# Minibinder design against UPF0102 protein UV61_C0014G0016

The target was UPF0102 protein UV61_C0014G0016, from the Patescibacteria group.

Target sequence: MPANNLPKGKLGETLAADFLKRKGYQILLRNFHCRWGEIDLIAKFQNILIFVEVKTRWGTPFGTPEEAVTPWKIRSLVRTAEYFKMLHPTTPAQMQIDVVAIELNQQGKLLRINHLTNVTG

Starting binder: MTFEEEVADLARTVEENPDLPDEEIFRRLVRLNERIVRESGGLSEEEIDALLDQLLAIARRVRARGQ

Backbone model:
Amino acid sequence: MPANNLPKGKLGETLAADFLKRKGYQILLRNFHCRWGEIDLIAKFQNILIFVEVKTRWGTPFGTPEEAVTPWKIRSLVRTAEYFKMLHPTTPAQMQIDVVAIELNQQGKLLRINHLTNVTG
Amino acid sequence: MTFEEEVADLARTVEENPDLPDEEIFRRLVRLNERIVRESGGLSEEEIDALLDQLLAIARRVRARGQ
């Protein structure tokens, strides 16, 4: 398993980025950080700016909603996304927040990727 | 001028000057945001966040009008 010695968060982020690229997303930035929080991936797709929260879990399949993004985390992501747009006014005006859930077995092998689009509605 | 007054003044400037380019407004918003974060001695974290949230709200309105 030497290819999977990355920190768990980094592995999940890399898998999410590769997955989105295969779906035709353009990755603009990774690990954007400001006062209100951070965004794991920022992407562009069909003139929409996509702010991505990557959630990684290990072991058993999804069975509970504990992987849901809390209302507080959503608020943090929205503030952070809006600040990013202030810094980069030429990016697309339409935005959405997505979640990419990465499921790995205990050895770090990819079992499933679930892409939840536009979770703020 | 207090930061509260500066934020209010910027909001008023945006309202009263529809021809001000959006990019100039965003530059002013970012600069004020950075000054508030850097020079906010004497303000609580809640007061700082309230000011910065107002700047984000201004940015939102500017983006909406430019579409």

All structures and outcomes here were computed, and none was confirmed by experiment.

## The helical face around target Met86

The first variant swapped binder leucine 29 to isoleucine and leucine 56 to asparagine. Leu29 had only grazed target Met86, while Leu56 lay against target Trp36, Arg79 and Glu82. By the model, the variant was far less likely to bind than the starting design, which remained the current lead. No reliable complex emerged. Putting a polar amide beside the tryptophan may have been costly, but the two swaps could not be separated.

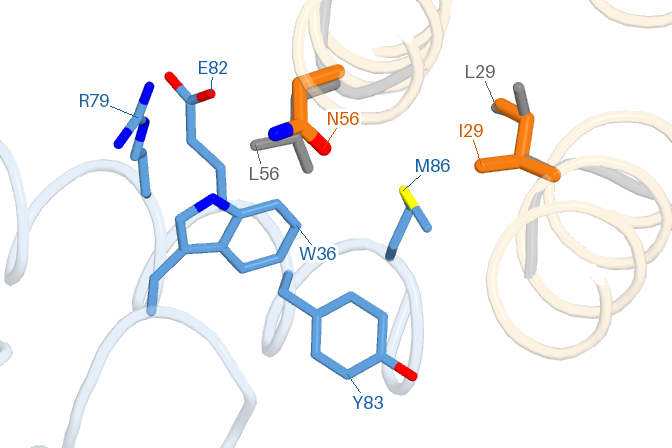
Binder leucine 56 to asparagine and leucine 29 to isoleucine, laid onto the earlier pose by target Trp36, Arg79, Glu82, Tyr83 and Met86, with old side chains gray, new ones orange and target residues blue. In every panel, a dashed line is a polar contact in that particular model; the text counts only contacts that most of the models share.

Binder leucine 56 to asparagine was next paired with leucine 29 to methionine, altering the same contacts. The modelled interaction got much weaker, and the binder had no dependable placement. Since both a branched and a flexible residue at 29 had fared poorly, suspicion fell on the shared Asn56, though Leu29 might also have been hard to replace.

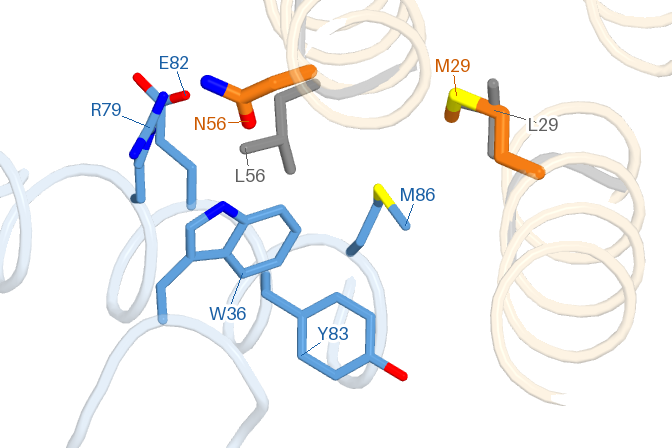
Binder leucine 56 to asparagine and leucine 29 to methionine, laid onto the earlier pose by target Trp36, Arg79, Glu82, Tyr83 and Met86.

A single swap took binder arginine 63 to glutamate. The arginine had hydrogen-bonded to the backbone of target Glu82 and rested against target Lys85, despite their like charges. Binding became far less likely in the model, which could not settle on a complex. Glutamate might seem a natural partner for the lysine, but it cannot donate a hydrogen bond to a backbone carbonyl, and that bond probably mattered more.

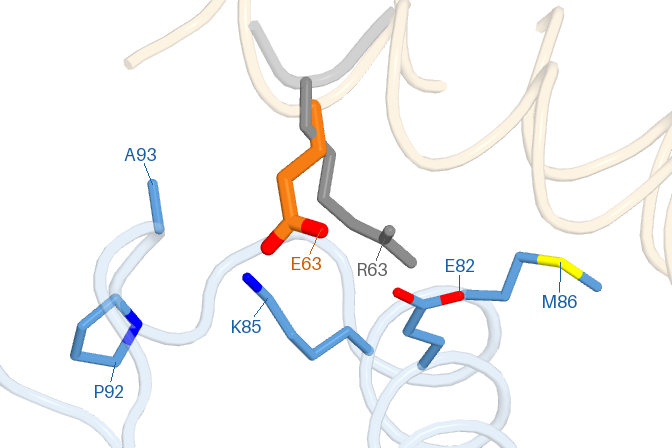
Binder arginine 63 to glutamate, laid onto the earlier pose by target Glu82, Lys85, Met86, Pro92 and Ala93.

On the binder's second helix, one variant changed phenylalanine 26 to methionine and glutamate 34 to histidine. Phe26 had covered target Met86 and Pro89, and Glu34 had hydrogen-bonded to target Tyr83. The modelled interaction weakened sharply, with no trustworthy pose to inspect. Losing either the flat ring or the carboxylate could have been responsible.

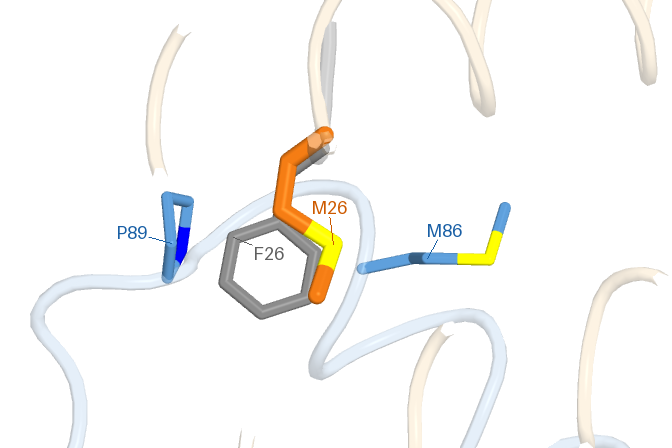
Binder phenylalanine 26 to methionine, laid onto the earlier pose by target Met86 and Pro89.

## Target Trp36 and Arg35

Binder asparagine 33 to phenylalanine came together with aspartate 53 to isoleucine. Asn33 had sat against target Tyr83, and Asp53 had formed a salt bridge with target Arg79. The modelled interaction got stronger, and this variant became the current lead.

Phe33 reached target Trp36, Tyr83 and Met86, whereas Ile53 only brushed target Trp36 and Arg79. Binder Leu56 traded target Arg79 for Met86, binder Arg63 bonded to the backbone of target Lys85 and Pro89, and binder Arg60 stopped pressing against target Glu82. A ring among aromatic and sulfur-bearing side chains was a plausible source of the gain, but neither swap was tested alone.

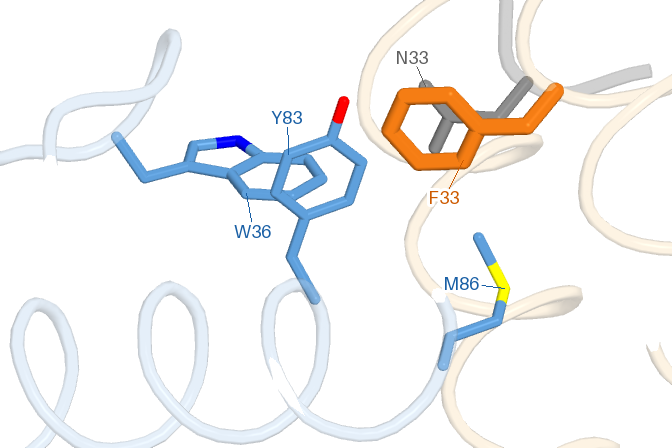
Binder asparagine 33 to phenylalanine, with target Trp36, Tyr83 and Met86.

The following variant changed binder phenylalanine 33 to valine and isoleucine 48 to methionine. Phe33 occupied that hydrophobic cluster, and Ile48 made glancing contact with target Arg35. This design was much less likely to bind, by the model, and its position on the target was uncertain. Valine was probably too short to span the cluster, although Met48 may have contributed.

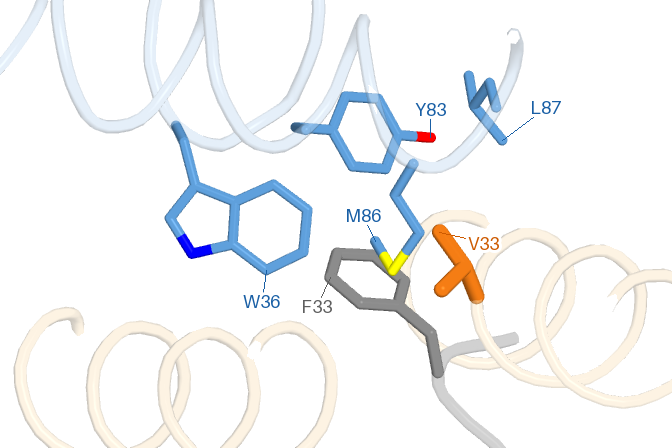
Binder phenylalanine 33 to valine, with target Trp36, Tyr83, Met86 and Leu87.

Binder arginine 38, which had no consistent contact with the target, was swapped to glutamate. The result was a stronger modelled interaction, and Glu38 joined Phe33 and Ile53 in the current lead.

The glutamate lay against target Arg35 and Trp36 and formed a salt bridge with the arginine. The pose also shifted. Binder Glu45 and Asp49 gave up their bridges to target Arg35, and binder Leu52 left target Trp36. In exchange, binder Val37 met that tryptophan, binder Glu34 rested against target Tyr83, and binder Glu45 gained a backbone hydrogen bond with target Arg79. Removing a positive charge near the target's arginine, adding a negative one, or both could have favored this arrangement.

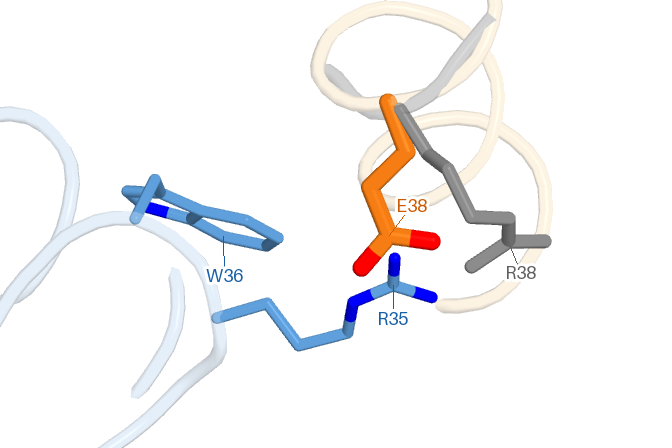
Binder arginine 38 to glutamate, with target Arg35 and Trp36 and the old binder laid onto the new pose.

## Target Glu82, Met86 and the loop around Pro89

Binder glutamate 46 to aspartate was combined with leucine 56 to asparagine. In the current lead, Glu46 formed a salt bridge with target Arg75, and Leu56 sat against target Glu82 and Met86. The modelled interaction got far weaker.

Asp46 held no lasting contact. Asn56 hydrogen-bonded to target Glu82 and to the backbone of Glu82 and Met86, and touched target Lys85 and Met86. However, binder Leu29 and Val30 came away from target Met86 and Leu87, and binder Glu34 left its bond to target Tyr83 for target Arg35 and Trp36. The new polar contacts apparently did not make up for the disturbed packing.

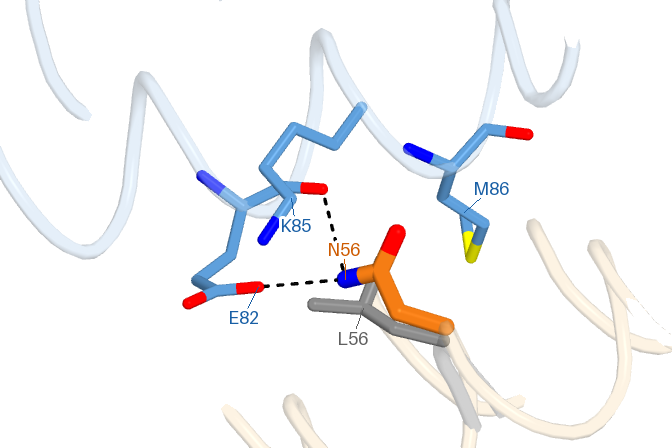
Binder leucine 56 to asparagine, with target Glu82, Lys85 and Met86 and the old binder laid onto the new pose.

Binder leucine 56 to asparagine was then made alone, replacing the side chain that lay on target Glu82 and Met86. By the model, binding was again far less likely. Asn56 bonded to target Glu82 and the Met86 backbone, and binder Arg60 reached target Pro89, but binder Leu29 and Val30 once more lost their hydrophobic partners. This swap was thus enough by itself to cause a large loss, and could account for the earlier variants that carried it. Leucine probably helped seat both binder helices around the target's methionine.

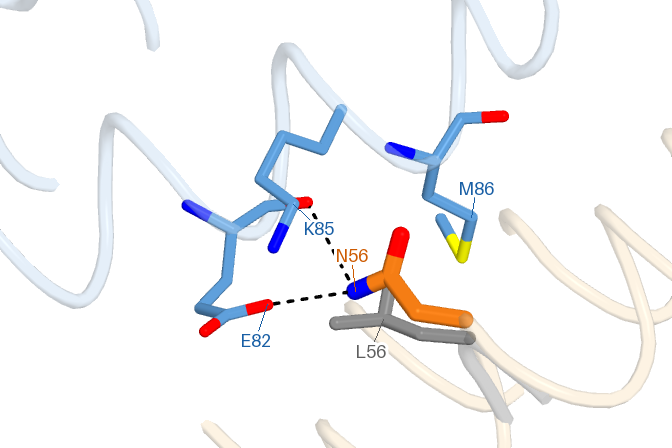
Binder leucine 56 to asparagine as a single swap, with target Glu82, Lys85 and Met86 and the old binder laid onto the new pose.

Another pair changed binder phenylalanine 26 to aspartate and leucine 29 to valine. These residues had contacted target Pro89 and Met86, respectively. The modelled interaction was greatly weakened, and no convincing complex formed. Both swaps removed nonpolar surface and one put a charge beside the proline, so either could have done the damage.

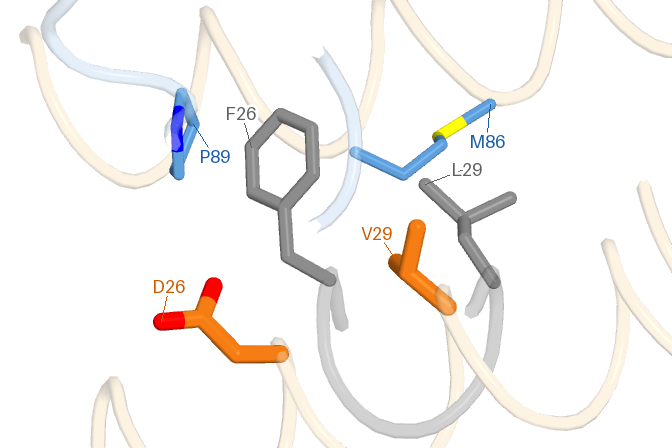
Binder phenylalanine 26 to aspartate and leucine 29 to valine, with target Met86 and Pro89.

Binder alanine 59 to glycine accompanied arginine 63 to lysine. Ala59 had just reached target Met86, while Arg63 bonded to the backbone of target Lys85 and lay along target Pro89 and Ala93. The model made this variant less likely to bind. Gly59 had no persistent contact. Lys63 bonded to the backbone of target Pro89 and Thr91 and still touched the proline, but missed target Lys85 and Ala93. Lysine may have been only a partial substitute, or glycine may have loosened the helix.

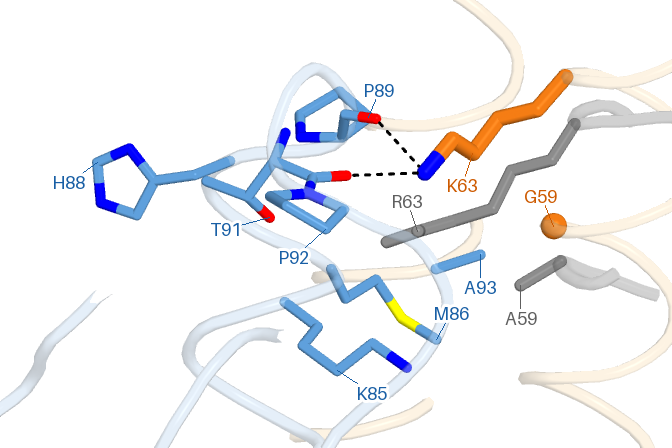
Binder arginine 63 to lysine and alanine 59 to glycine, with target Lys85, Met86, His88, Pro89, Thr91, Pro92 and Ala93.

Binder phenylalanine 26 to tryptophan was tried with glutamate 46 to aspartate. Phe26 rested on target Pro89, and Glu46 paired with target Arg75. The modelled interaction strengthened, and both swaps passed into the current lead. Trp26 covered target Met86 as well as Pro89, Asp46 kept the salt bridge, and binder Leu55 came into contact with target Met86. The broader ring offered the more obvious explanation, although no variant isolated it.

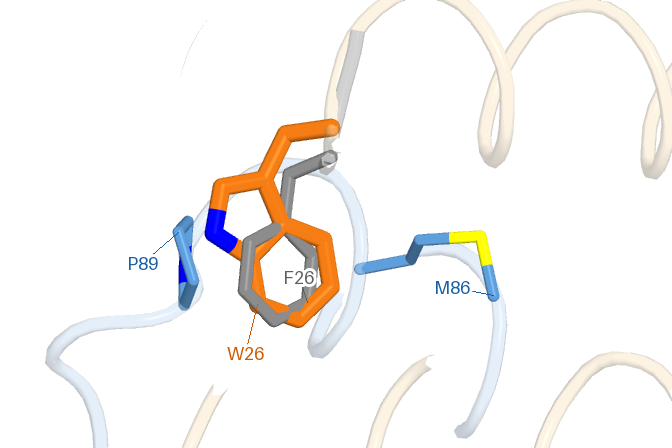
Binder phenylalanine 26 to tryptophan, with target Met86 and Pro89.

## The aromatic cluster and the target's arginines

Binder phenylalanine 33 to arginine altered a residue by then surrounded by target Trp36, Arg79, Glu82, Tyr83 and Met86. The design became far less likely to bind, by the model, which found no reliable way to dock it. Although a glutamate was nearby, the swap presumably forced a charge into a largely nonpolar site, close to the like-charged target Arg79.

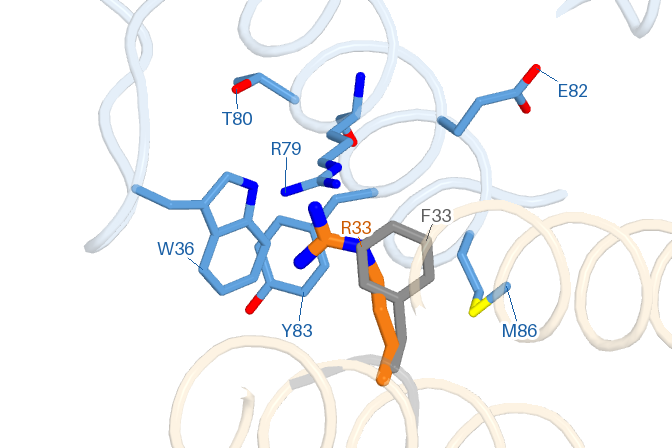
Binder phenylalanine 33 to arginine, laid onto the earlier pose by target Trp36, Arg79, Thr80, Glu82, Tyr83 and Met86.

Binder tryptophan 26 to methionine and phenylalanine 33 to leucine replaced the ring over target Met86 and Pro89 and the ring in the central cluster. A much weaker modelled interaction followed, without a well-defined pose. Both replacements were hydrophobic, which suggested that size or aromatic shape mattered at one position at least.

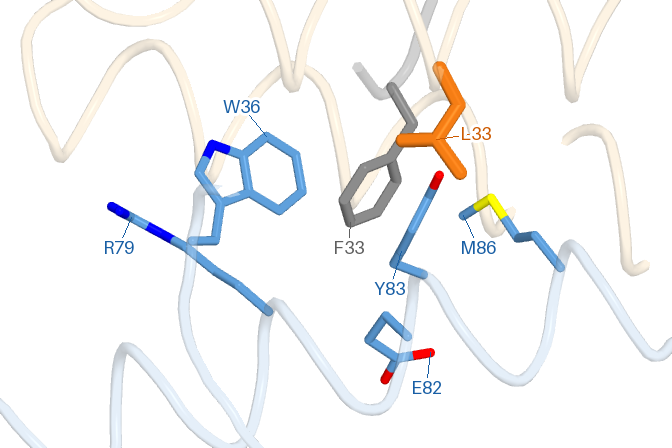
Binder phenylalanine 33 to leucine, with target Trp36, Arg79, Glu82, Tyr83 and Met86.

Near the start of the binder's third helix, glutamate 45 to leucine was paired with aspartate 49 to serine. Glu45 had touched target Arg75 and held target Arg79 through a salt bridge and a backbone hydrogen bond, while Asp49 bridged to both arginines. The predicted likelihood of binding fell steeply, and the complex was left unresolved. Neutralizing both acids probably left this positive patch short of partners.

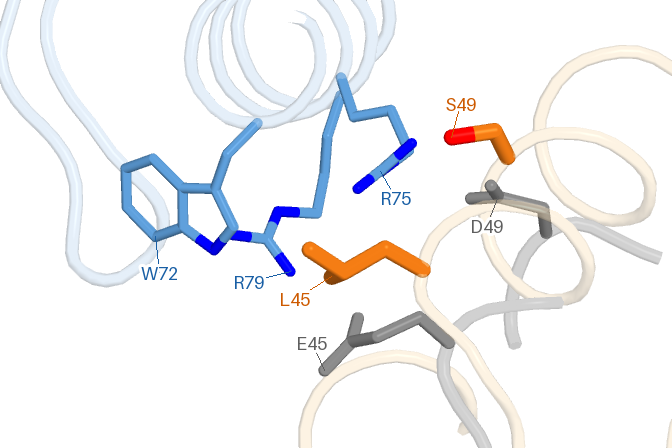
Binder glutamate 45 to leucine and aspartate 49 to serine, with target Trp72, Arg75 and Arg79.

## The edges of the site

One variant combined binder leucine 52 to lysine with arginine 63 to glutamine. Leu52 had leaned on target Arg79. Arg63 had bonded to the backbone of target Lys85, Pro89 and Thr91 and lain against target Pro89 and Ala93. The modelled interaction got much weaker, and no credible pose remained. Lysine may have been repelled by the target's arginine, and glutamine may have been too short for the loop, but their shares were unknown.

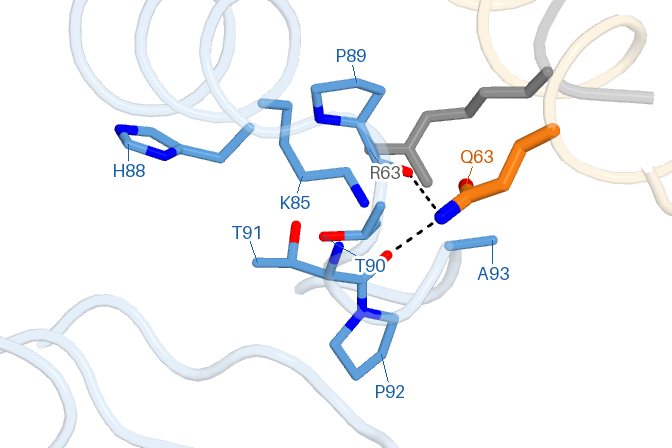
Binder arginine 63 to glutamine, with target Lys85, His88, Pro89, Thr90, Thr91, Pro92 and Ala93.

Binder tryptophan 26 to asparagine and arginine 63 to isoleucine changed the residues that approached target Pro89 from the two helices. By the model, the variant was far less likely to bind. Asn26 only skimmed the proline, and Ile63 touched it without any of the arginine's hydrogen bonds. Binder Leu55 lost target Met86 and binder Glu38 no longer lay against target Arg35, though binder Glu45 gained a backbone bond with target Arg75. The loop had probably lost both nonpolar cover and polar anchoring.

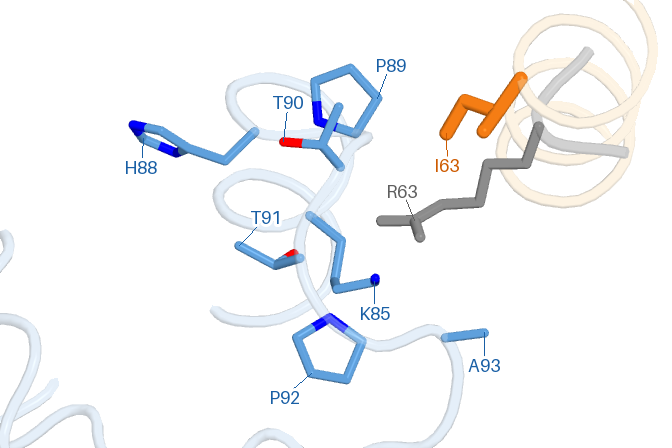
Binder arginine 63 to isoleucine, with target Lys85, His88, Pro89, Thr90, Thr91, Pro92 and Ala93.

Binder glutamate 38 to threonine replaced the residue that touched target Arg35 and Trp36 and formed a salt bridge with the former. The modelled interaction was essentially unchanged, and the current lead kept Glu38. Threonine touched both residues without the bridge. The earlier gain at this position therefore probably owed more to removing the binder's arginine, or to the packing that followed, than to the ion pair.

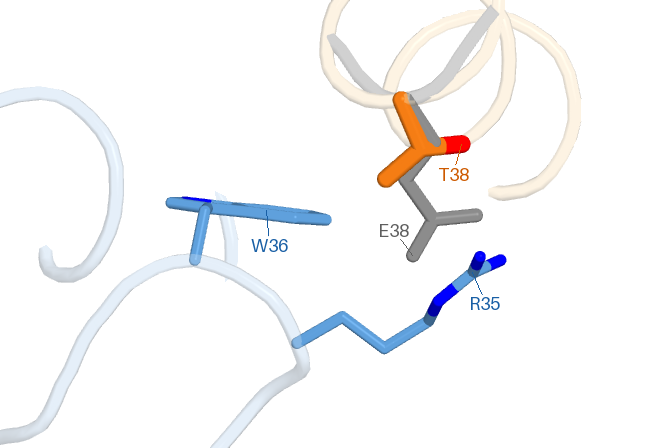
Binder glutamate 38 to threonine, with target Arg35 and Trp36.

Binder tryptophan 26, lying over target Met86 and Pro89, was swapped to arginine. This weakened the modelled interaction. Arg26 still reached the proline, but neither it nor binder Leu55 contacted the methionine. A long charged side chain seemed able to replace only part of the surface that the indole ring had supplied.

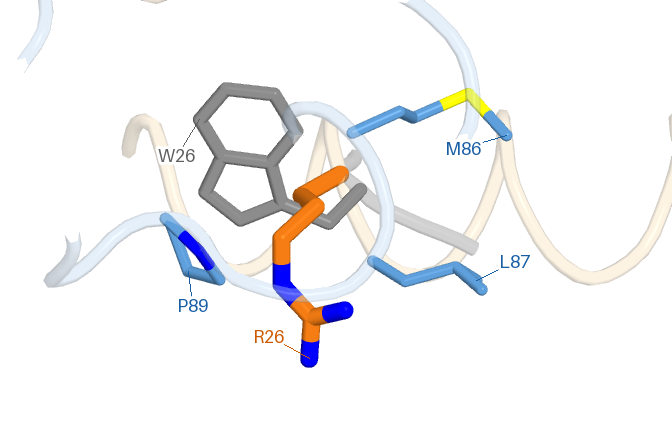
Binder tryptophan 26 to arginine, with target Met86, Leu87 and Pro89.

## What the target wants from a binder

The best design carried five swaps: phenylalanine 26 to tryptophan, asparagine 33 to phenylalanine, arginine 38 to glutamate, glutamate 46 to aspartate and aspartate 53 to isoleucine. Its modelled interaction was far stronger than that of the starting design, and its interface was predicted with confidence.

Final binder: MTFEEEVADLARTVEENPDLPDEEIWRRLVRLFERIVEESGGLSEDEIDALLIQLLAIARRVRARGQ

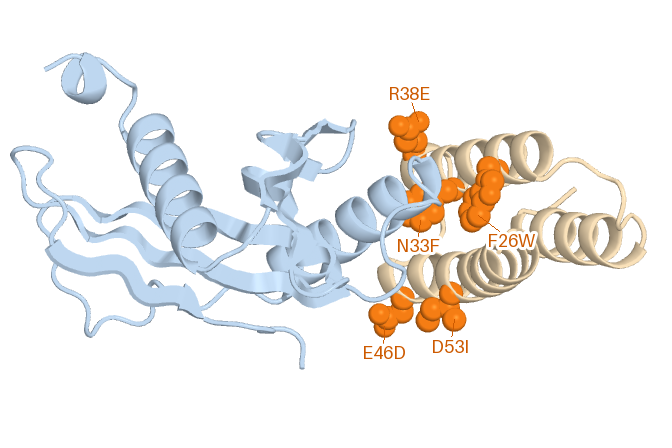
The whole final complex, with the target pale blue, the binder pale orange and the side chains that differ from the start as orange spheres.

The predictions favored a hydrophobic center built around target Trp36, Tyr83 and Met86. On the binder, that meant phenylalanine at 33, a broad aromatic ring at 26 to cover target Met86 and Pro89, and leucine at 56, with Leu29, Val30 and Leu55 completing the enclosure of the methionine.

Around that center, they favored acidic binder residues at 45, 46 and 49 facing target Arg75 and Arg79, although the individual worth of each was not established. Arginine was preferred at binder position 63, probably because it could donate hydrogen bonds along the target backbone from Lys85 to Thr91. Binder position 38 accepted glutamate or threonine about equally.

The single swaps to avoid, by the model, were arginine at binder positions 26, 33 or 38, glutamate at 63, and asparagine at 56, where added hydrogen bonds did not compensate for lost hydrophobic packing.